The surface that the binder covered on its target, a DUF5640 domain-containing protein from Bacilli, was formed mainly by strands rich in aromatic and other hydrophobic side chains, bordered by polar residues and a short helical stretch. The binder was a nanobody of 112 residues. Every structure and binding effect described here was computed, and none was measured.

Target sequence: MSCFAFFTIFLLTACGASTQDNLQSQKWNVVATNGEAYTASFGQDTITFTFAGISMGFSYSIDGDVLTMERQDSDEGPISFNIEKNSDEYTFTAQTEDVKDQYGDLTLSEAK

Starting nanobody: EVQLVESGGGLVQAGGSLRLSCVASGITFKYNPIAWYRQPPGNERDWVATIFLGASFSADSVKGRFTVSRDNAKNTLYLQMNSLEPEDTATYYCWDFRNKIWGQGTLVTVSS

Backbone model:
Amino acid sequence: MSCFAFFTIFLLTACGASTQDNLQSQKWNVVATNGEAYTASFGQDTITFTFAGISMGFSYSIDGDVLTMERQDSDEGPISFNIEKNSDEYTFTAQTEDVKDQYGDLTLSEAK
Amino acid sequence: EVQLVESGGGLVQAGGSLRLSCVASGITFKYNPIAWYRQPPGNERDWVATIFLGASFSADSVKGRFTVSRDNAKNTLYLQMNSLEPEDTATYYCWDFRNKIWGQGTLVTVSS
């Protein structure tokens, strides 16, 4: 059940869901500034990164233009990105140098 | 041209340990997804372990015994092999997923 958040979409009402809904609607090809490339799938509360049959899961949330994710089996702290939409792509810009060093800035494009 | 060179193989008794190295030349591969494979005598190459997003993933047959790590300053990938068994006897190869190249391999023989 959607709550009342986005009536800027004419007659629709949703709670902060337009970015997350779009990310959830399909798989994404990810290219990172650290040189890695993989695919991403956004579930209800989990992101799955997949590379060569290997899957790595993170819990996540989106608050405004900020995505925060955490590895579920690690003491690694939260991993945060600023989200920017550019036409058909998303750019996730690392909020800290530690995140940028480890994950890079990400460019997400539609997977076909 | 990118070349991968494995080293560190040899003869070791069961229960022993070895550390294999994979050194790249021609490019820096420090963020590439890299895997270790092995080819037992008379068999096909089997996946052993991969490093992805700083985490090590390994096949069930070696889980808990083999660990992949990377030293970016030396452009080197390592495979730490502990509690070796005769079934681990194989030629070990590294594989660079981005450049799609194999190394020449290093032979590991585990005697009982």

Residues are numbered sequentially along each chain, without an antibody numbering scheme. All edits were made in the nanobody, and each candidate was built on and compared with the incumbent, the best design up to that point.

## Candidate 1

Tyr31→Trp + Phe57→Trp gave a much poorer predicted binder than the starting design. Tyr31, in CDR1, had rested against the target's Asn34 and Gly35, while Phe57, in CDR2, had covered its Ile54 and Met56. The edited nanobody could not be placed reliably on the target, so whether either larger ring caused crowding remained unknown.

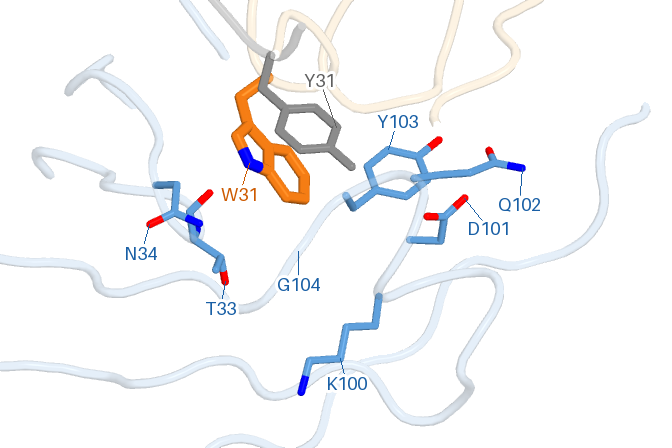
Tyr31→Trp near the target's Asn34, Asp101 and Gln102, with the old side chain in gray, the new one in orange and target residues in blue. The close-ups each come from a single predicted structure, whose polar contacts are dashed; the text goes by what most predictions agree on, which may be fewer bonds.

## Candidate 2

Leu53→Ile + Phe57→Tyr was predicted to destabilize the complex severely. Leu53, in CDR2, had lain among the target's Glu36, Tyr38, Phe49, Met56 and Tyr103. Isoleucine branches closer to the backbone, and tyrosine adds a hydroxyl to a ring that had served a hydrophobic patch. Either might have fitted badly, but no dependable model emerged to show how. The starting design remained the incumbent.

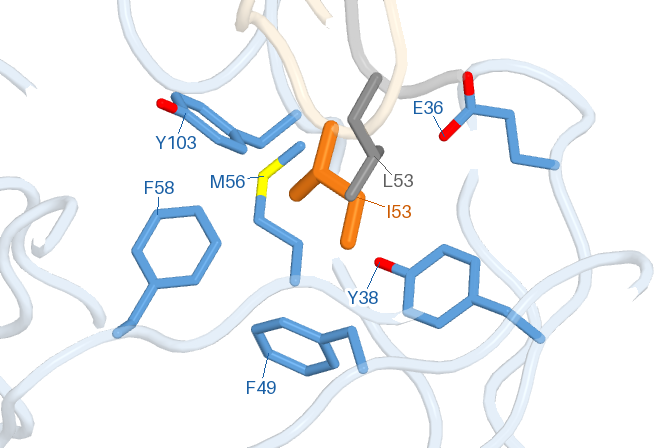
Leu53→Ile with the target's Tyr38, Phe49, Met56 and Tyr103.

## Candidate 3

Asn32→Arg + Phe52→Trp produced a far better predicted binder and became the incumbent. In CDR2, Phe52 had contacted the target's Glu36, Tyr38, Phe49 and Phe51. Trp52 gave up Glu36, kept the aromatic partners and extended to the target's Thr50, Ile54 and Met56. In CDR1, Asn32 had made no consistent contact, and Arg32 only grazed the target's Glu36. The broad indole ring, well suited to a hydrophobic strand surface, was the likelier source of the gain, although the edits were not tested separately.

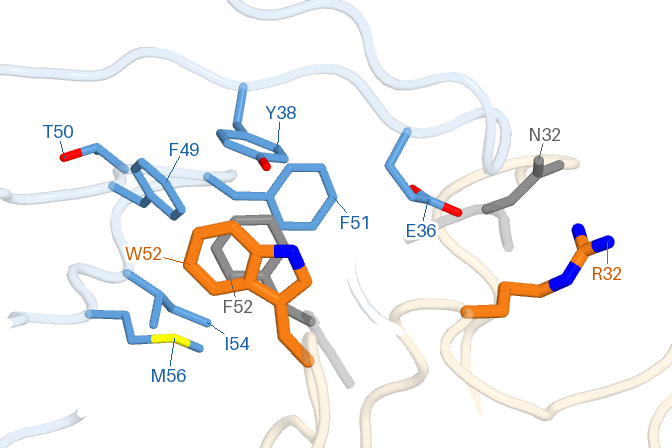
Asn32→Arg + Phe52→Trp with the target's Glu36, Tyr38, Phe49, Phe51, Ile54 and Met56.

## Candidate 4

With Ala55→Gln + Phe97→Ile, the predicted complex was strongly destabilized, and both edits were dropped. Phe97, in CDR3, had spanned the target's Phe51 and Ala52, whereas Ile97 reached only Phe51. In CDR2, Gln55 leaned on the target's Met56, which alanine had only brushed. The backbone of the binder's Leu53 gained a hydrogen bond to the target's Arg71, but the binder's Pro33, Trp47 and Leu53 lost contact with the target's Glu36, Ile54 and Tyr38, respectively. The new contacts apparently could not offset this wider loss of packing.

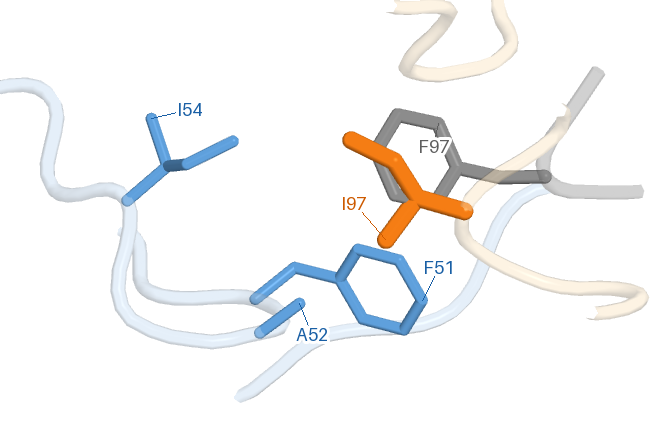
Phe97→Ile beside the target's Phe51, Ala52 and Ile54.

## Candidate 5

A much poorer predicted binder resulted from Thr50→Asp + Gly54→Asn, both in CDR2, and the incumbent stood. The binder's Thr50 had sat against the target's Ile54, and its Gly54 had skimmed the target's Arg71 and Gln102. No trustworthy arrangement was found for the new complex. Placing a carboxylate against a hydrophobic side chain is usually costly, which made Asp50 a plausible but unproven cause.

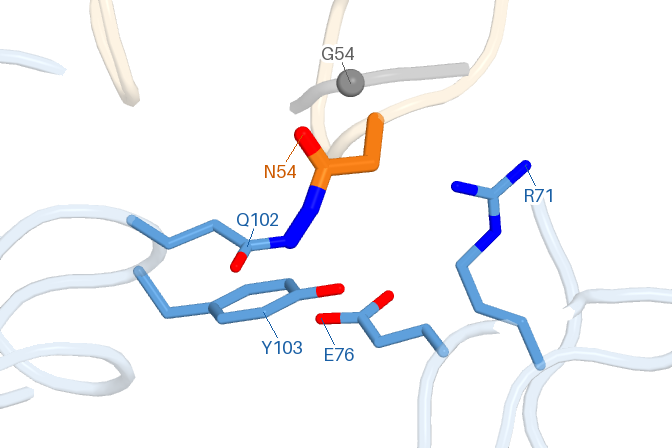
Gly54→Asn near the target's Arg71, Gln102 and Tyr103.

## Candidate 6

Arg32→Lys + Phe57→Met was predicted to destabilize the complex and was not kept. Lys32 formed a salt bridge with the target's Glu36, which arginine had scarcely reached. Met57 retained the target's Met56 but lost its Ile54, as did the binder's framework residue Trp47. Other contacts were exchanged around the site, and the binder's Leu53 parted from the target's Met56. A flexible methionine may have covered this patch less well than a flat ring, at a cost the salt bridge did not repay.

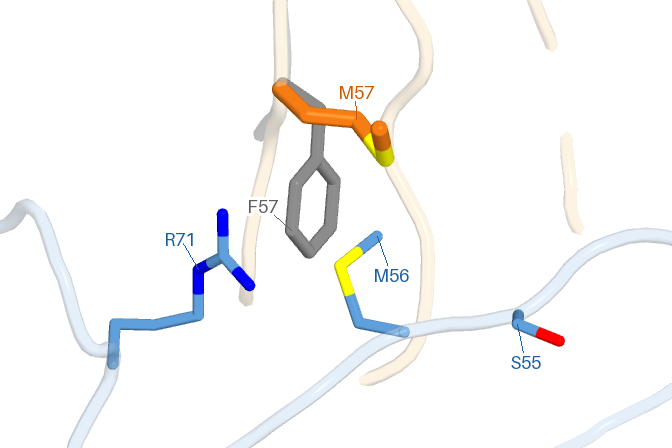
Phe57→Met near the target's Ser55, Met56 and Arg71, with the old binder superimposed on the new pose.

## Candidate 7

Leu53→Ile + Phe97→Asn made the nanobody a far poorer predicted binder, leaving the incumbent in place. Leu53 had been nestled against the target's Tyr38, Met56 and Tyr103, with a backbone hydrogen bond to its Gln102, and Phe97 had covered the target's Phe51 and Ala52. The candidate had no convincing bound position. Reshaping one hydrophobic contact while replacing another with a small polar amide probably removed too much support.

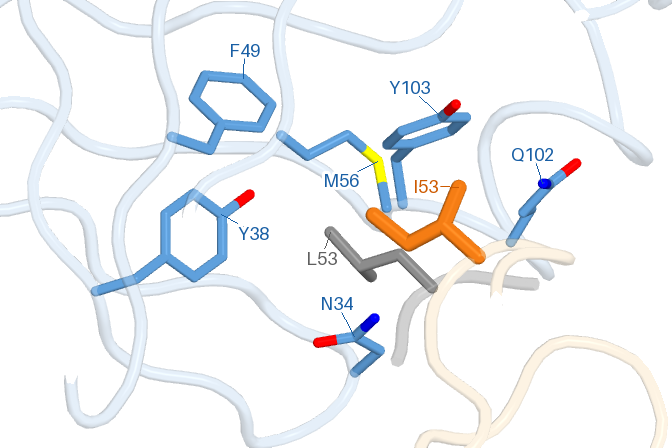
Leu53→Ile among the target's Tyr38, Met56, Gln102 and Tyr103.

## Candidate 8

Tyr31→Arg + Arg98→Asn left predicted binding essentially unchanged, and the incumbent was retained. Tyr31, which in the incumbent lay against the target's Asp101 and Gln102, gave way to an arginine touching only Gln102. In CDR3, Arg98 had contacted the target's Gly35 and formed a salt bridge with its Glu36, while Asn98 hardly reached either. The contacts did not explain why these losses cost so little, but the salt bridge appeared dispensable in this combination.

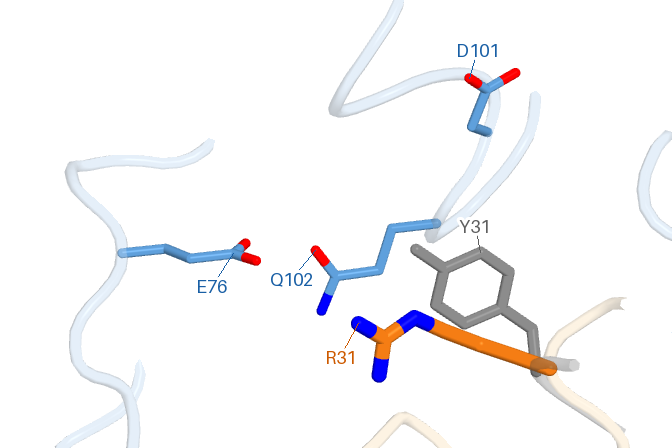
Tyr31→Arg beside the target's Asp101 and Gln102.

## Candidate 9

Pro33→Ser + Phe97→Tyr was predicted to stabilize the complex, and both edits were carried forward. Pro33, in CDR1, had rested on the target's Glu36 and Phe51. Ser33 kept Phe51 and formed a hydrogen bond with Glu36, something proline, which has no donor, cannot do. Tyr97 covered the target's Phe51 and Ala52 as phenylalanine had. The new hydrogen bond offered the clearest explanation, though a contribution from the tyrosine could not be excluded.

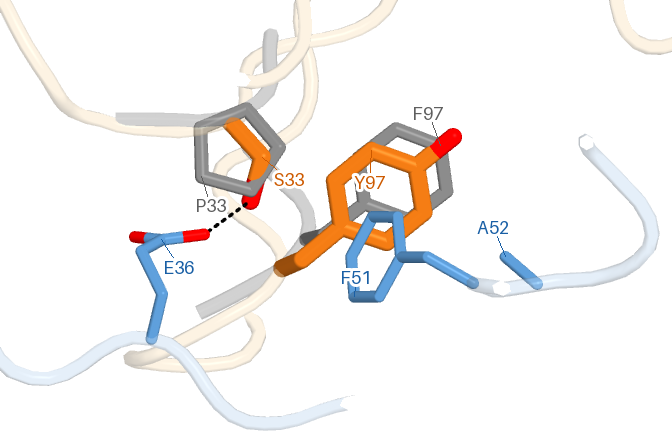
Pro33→Ser + Phe97→Tyr with the target's Glu36, Phe51 and Ala52.

## Candidate 10

For Tyr31→Leu + Tyr97→Ala, the prediction was a large destabilization, and the candidate was discarded. Leu31 made no lasting contact where tyrosine had met the target's Asp101 and Gln102, and Ala97 kept the target's Phe51 but lost its Ala52. The nanobody shifted, bringing its Arg32 onto the target's Asn34 and Glu36, and its Ala35 onto Phe51. Meanwhile, its Thr50 left the target's Ile54 and its Leu53 left Tyr38. The two rings may have helped hold CDR2 in position.

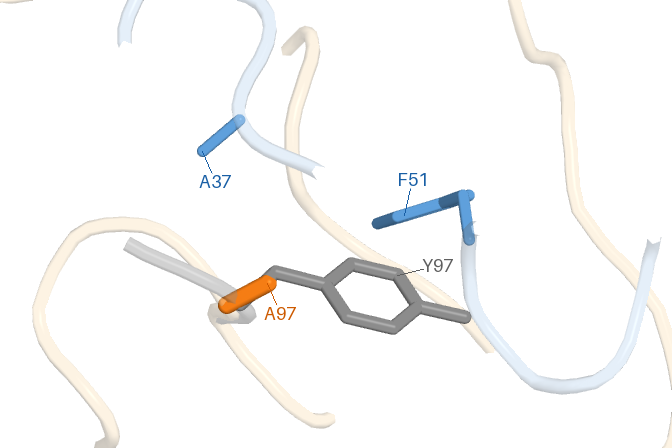
Tyr97→Ala near the target's Ala37 and Phe51, with the old binder superimposed on the new pose.

## Candidate 11

Gly54→Asn + Phe57→Trp yielded a poorer predicted binder and was set aside. The binder's Asn54 made only glancing contact with the target's Arg71 and Gln102, little more than glycine's light touch on Arg71. Trp57 covered the target's Ile54 and Met56 as phenylalanine had, but the binder's Trp47 lost its contact with Ile54. The larger ring gained no new partner and may have displaced that framework contact.

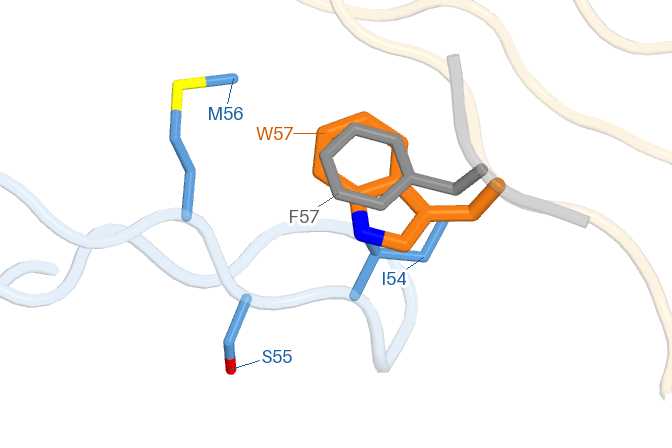
Phe57→Trp against the target's Ile54, Ser55 and Met56.

## Candidate 12

Tyr31→Asn + Gly54→Gln gave a better predicted binder, which took over as the incumbent. Where Tyr31 had lain against the target's Asp101 and Gln102, Asn31 formed a hydrogen bond to the backbone of Asp101. The binder's Gln54 settled against the target's Gln102, whereas glycine had only skimmed Arg71. Both amides seemed suited to this polar helical edge, and glutamine's extra methylene may have supplied the reach that asparagine had lacked at position 54. Their separate contributions were not resolved.

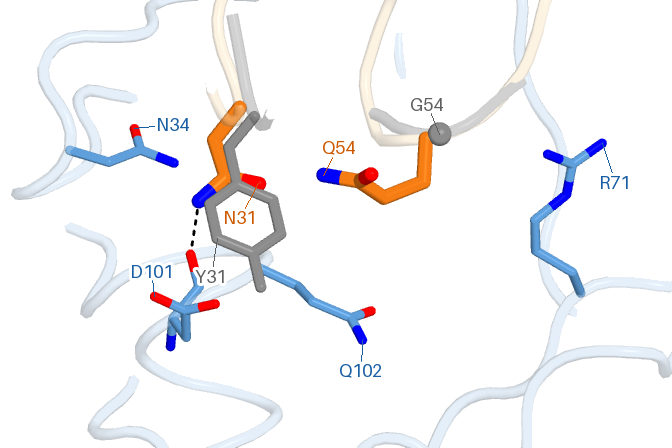
Tyr31→Asn + Gly54→Gln with the target's Arg71, Asp101 and Gln102.

## Candidate 13

The complex was predicted to be greatly destabilized by Lys30→Phe + Leu53→Ile, and neither edit was adopted. Lys30, in CDR1, had formed a salt bridge with the target's Asp101, while the uncharged Phe30 found no regular partner. Ile53 retained the target's Met56 and Tyr103 but lost Tyr38 and Phe49. Every candidate containing Ile53 had fared badly, suggesting that leucine's branching suited this hydrophobic cluster better, although a second edit was always present.

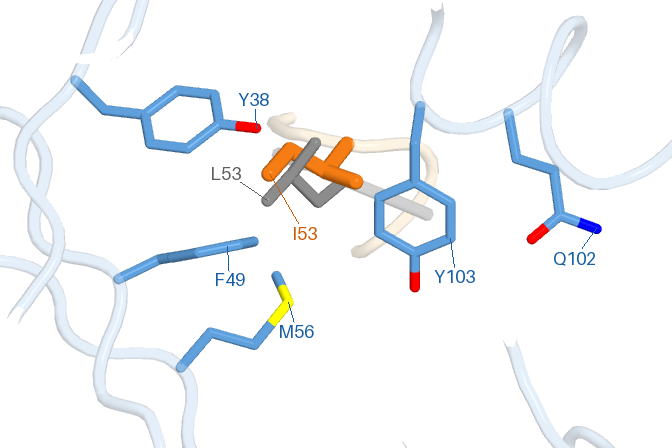
Leu53→Ile with the target's Tyr38, Phe49, Met56 and Tyr103.

## Candidate 14

Trp52→Leu + Tyr97→Phe led to a much poorer predicted binder, so the incumbent stayed. Trp52 had stretched across the target's strands from Tyr38 and Phe49 to Ile54 and Met56, and Tyr97 had covered the target's Phe51 and Ala52. The candidate could not be positioned with any certainty. Because phenylalanine had served at position 97 in earlier incumbents, shrinking the central tryptophan was the more probable cause.

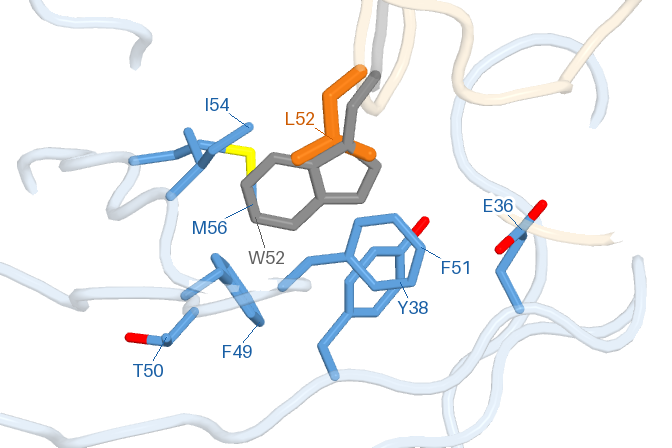
Trp52→Leu with the target's Tyr38, Phe49, Phe51, Ile54 and Met56.

## Candidate 15

Leu53→Phe + Arg98→Gln was predicted to destabilize the complex sharply and went no further. Phe53 kept leucine's partners, the target's Tyr38, Phe49, Met56 and Tyr103, and added a backbone hydrogen bond to its Arg71. Gln98 preserved the contacts with the target's Gly35, but lost a hydrogen bond to the Asn34 backbone and replaced the Glu36 salt bridge with a neutral hydrogen bond. These changes did not readily account for so large an effect. Since the loss of Arg98 had been tolerated in candidate 8, a strained fit of the larger Phe53 was one possibility.

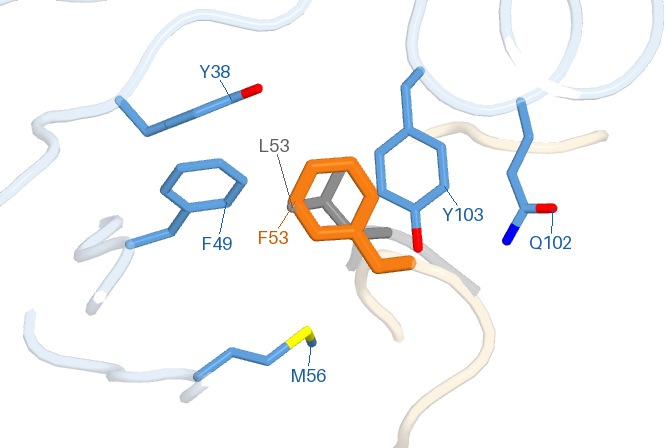
Leu53→Phe among the target's Tyr38, Phe49, Met56 and Tyr103.

## Candidate 16

Asn31→Tyr + Ala55→Gly made a poorer predicted binder, and the incumbent was kept. The restored Tyr31 again lay against the target's Asp101 and Gln102, without asparagine's hydrogen bond to the Asp101 backbone. Gly55, like alanine, only brushed the target's Met56 and Arg71, and the backbone of the binder's Gln54 gained a hydrogen bond to Arg71. The result was consistent with a preference for Asn31, but glycine could also have made CDR2 more flexible.

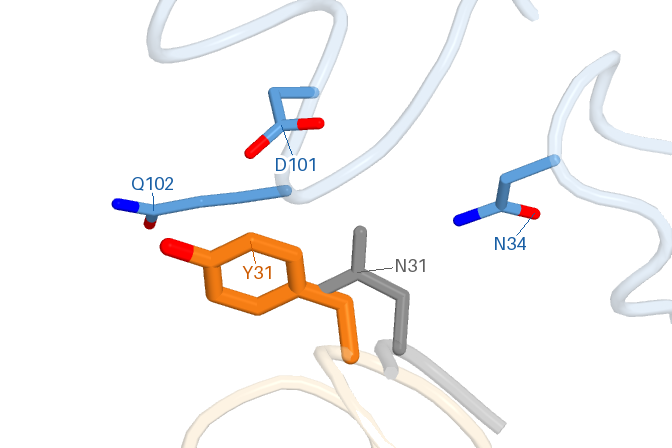
Asn31→Tyr near the target's Asn34, Asp101 and Gln102.

## Candidate 17

Leu53→Phe + Ala55→Pro was a far poorer predicted binder and did not replace the incumbent. Phe53 again contacted the same target residues as leucine. Pro55 pressed against the target's Arg71, which alanine had only grazed, while the binder's Trp47 lost the target's Ile54. Proline may have constrained CDR2 unfavorably. However, Phe53 had now accompanied large predicted losses with different partner edits, suggesting that keeping the same neighbors did not ensure an equally good fit.

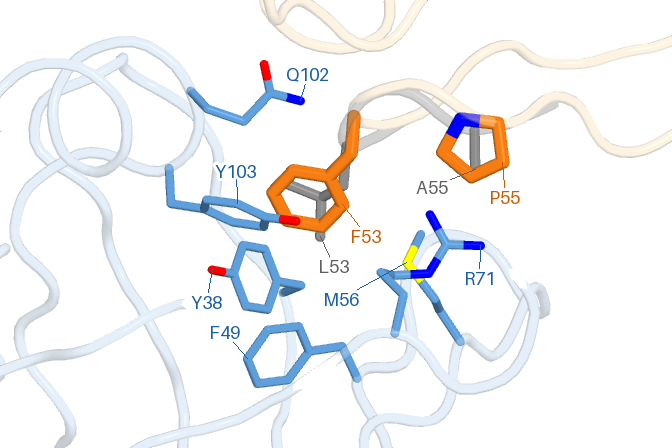
Leu53→Phe + Ala55→Pro with the target's Tyr38, Phe49, Met56, Arg71 and Tyr103.

## The final design

The best design overall was candidate 12, which carried Tyr31→Asn + Asn32→Arg + Pro33→Ser + Phe52→Trp + Gly54→Gln + Phe97→Tyr. It was a far better predicted binder than the starting nanobody, and its interface was modelled with confidence.

Final nanobody: EVQLVESGGGLVQAGGSLRLSCVASGITFKNRSIAWYRQPPGNERDWVATIWLQASFSADSVKGRFTVSRDNAKNTLYLQMNSLEPEDTATYYCWDYRNKIWGQGTLVTVSS

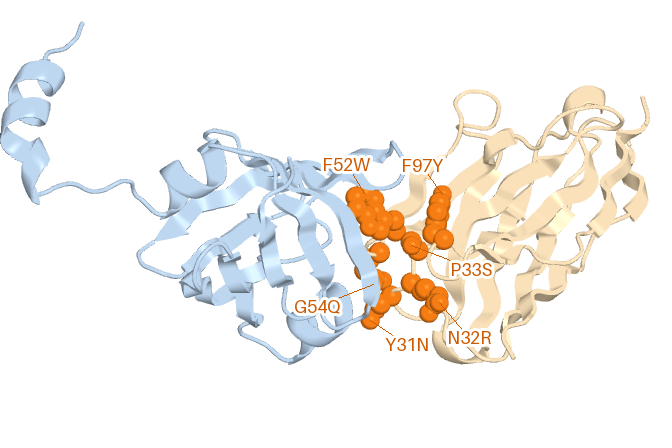
The whole final complex, with the target in pale blue, the binder in pale orange and the side chains that differ from the start as orange spheres.

## What the predictions favored

At the center of the site, the predictions favored close hydrophobic coverage. The binder's Trp52 spanned the target's Tyr38, Phe49, Thr50, Phe51, Ile54 and Met56, and its Leu53 fitted among Tyr38, Phe49, Met56 and Tyr103. The binder's Phe57, Trp47 and Thr50 converged on the target's Ile54, while an aromatic ring at binder position 97 covered the target's Phe51 and Ala52.

Around the rim, they favored polar side chains of suitable reach. The binder's Lys30 and Asn31 engaged the target's Asp101, Gln54 met the target's Gln102, and Ser33 formed hydrogen bonds with the target's Glu36. The binder's Arg98 also paired with Glu36 and bonded to the backbone of the target's Asn34 and Gly35, though it appeared more replaceable.

Because edits always came in pairs, the warnings for single positions remained inferences. The predictions argued against leucine at binder position 52, isoleucine or phenylalanine at 53, a negative charge at 50, a nonaromatic residue at 97, and the replacements tried for Ala55 and Phe57. They also disfavored new polar contacts gained at the expense of the hydrophobic packing on the target's strands.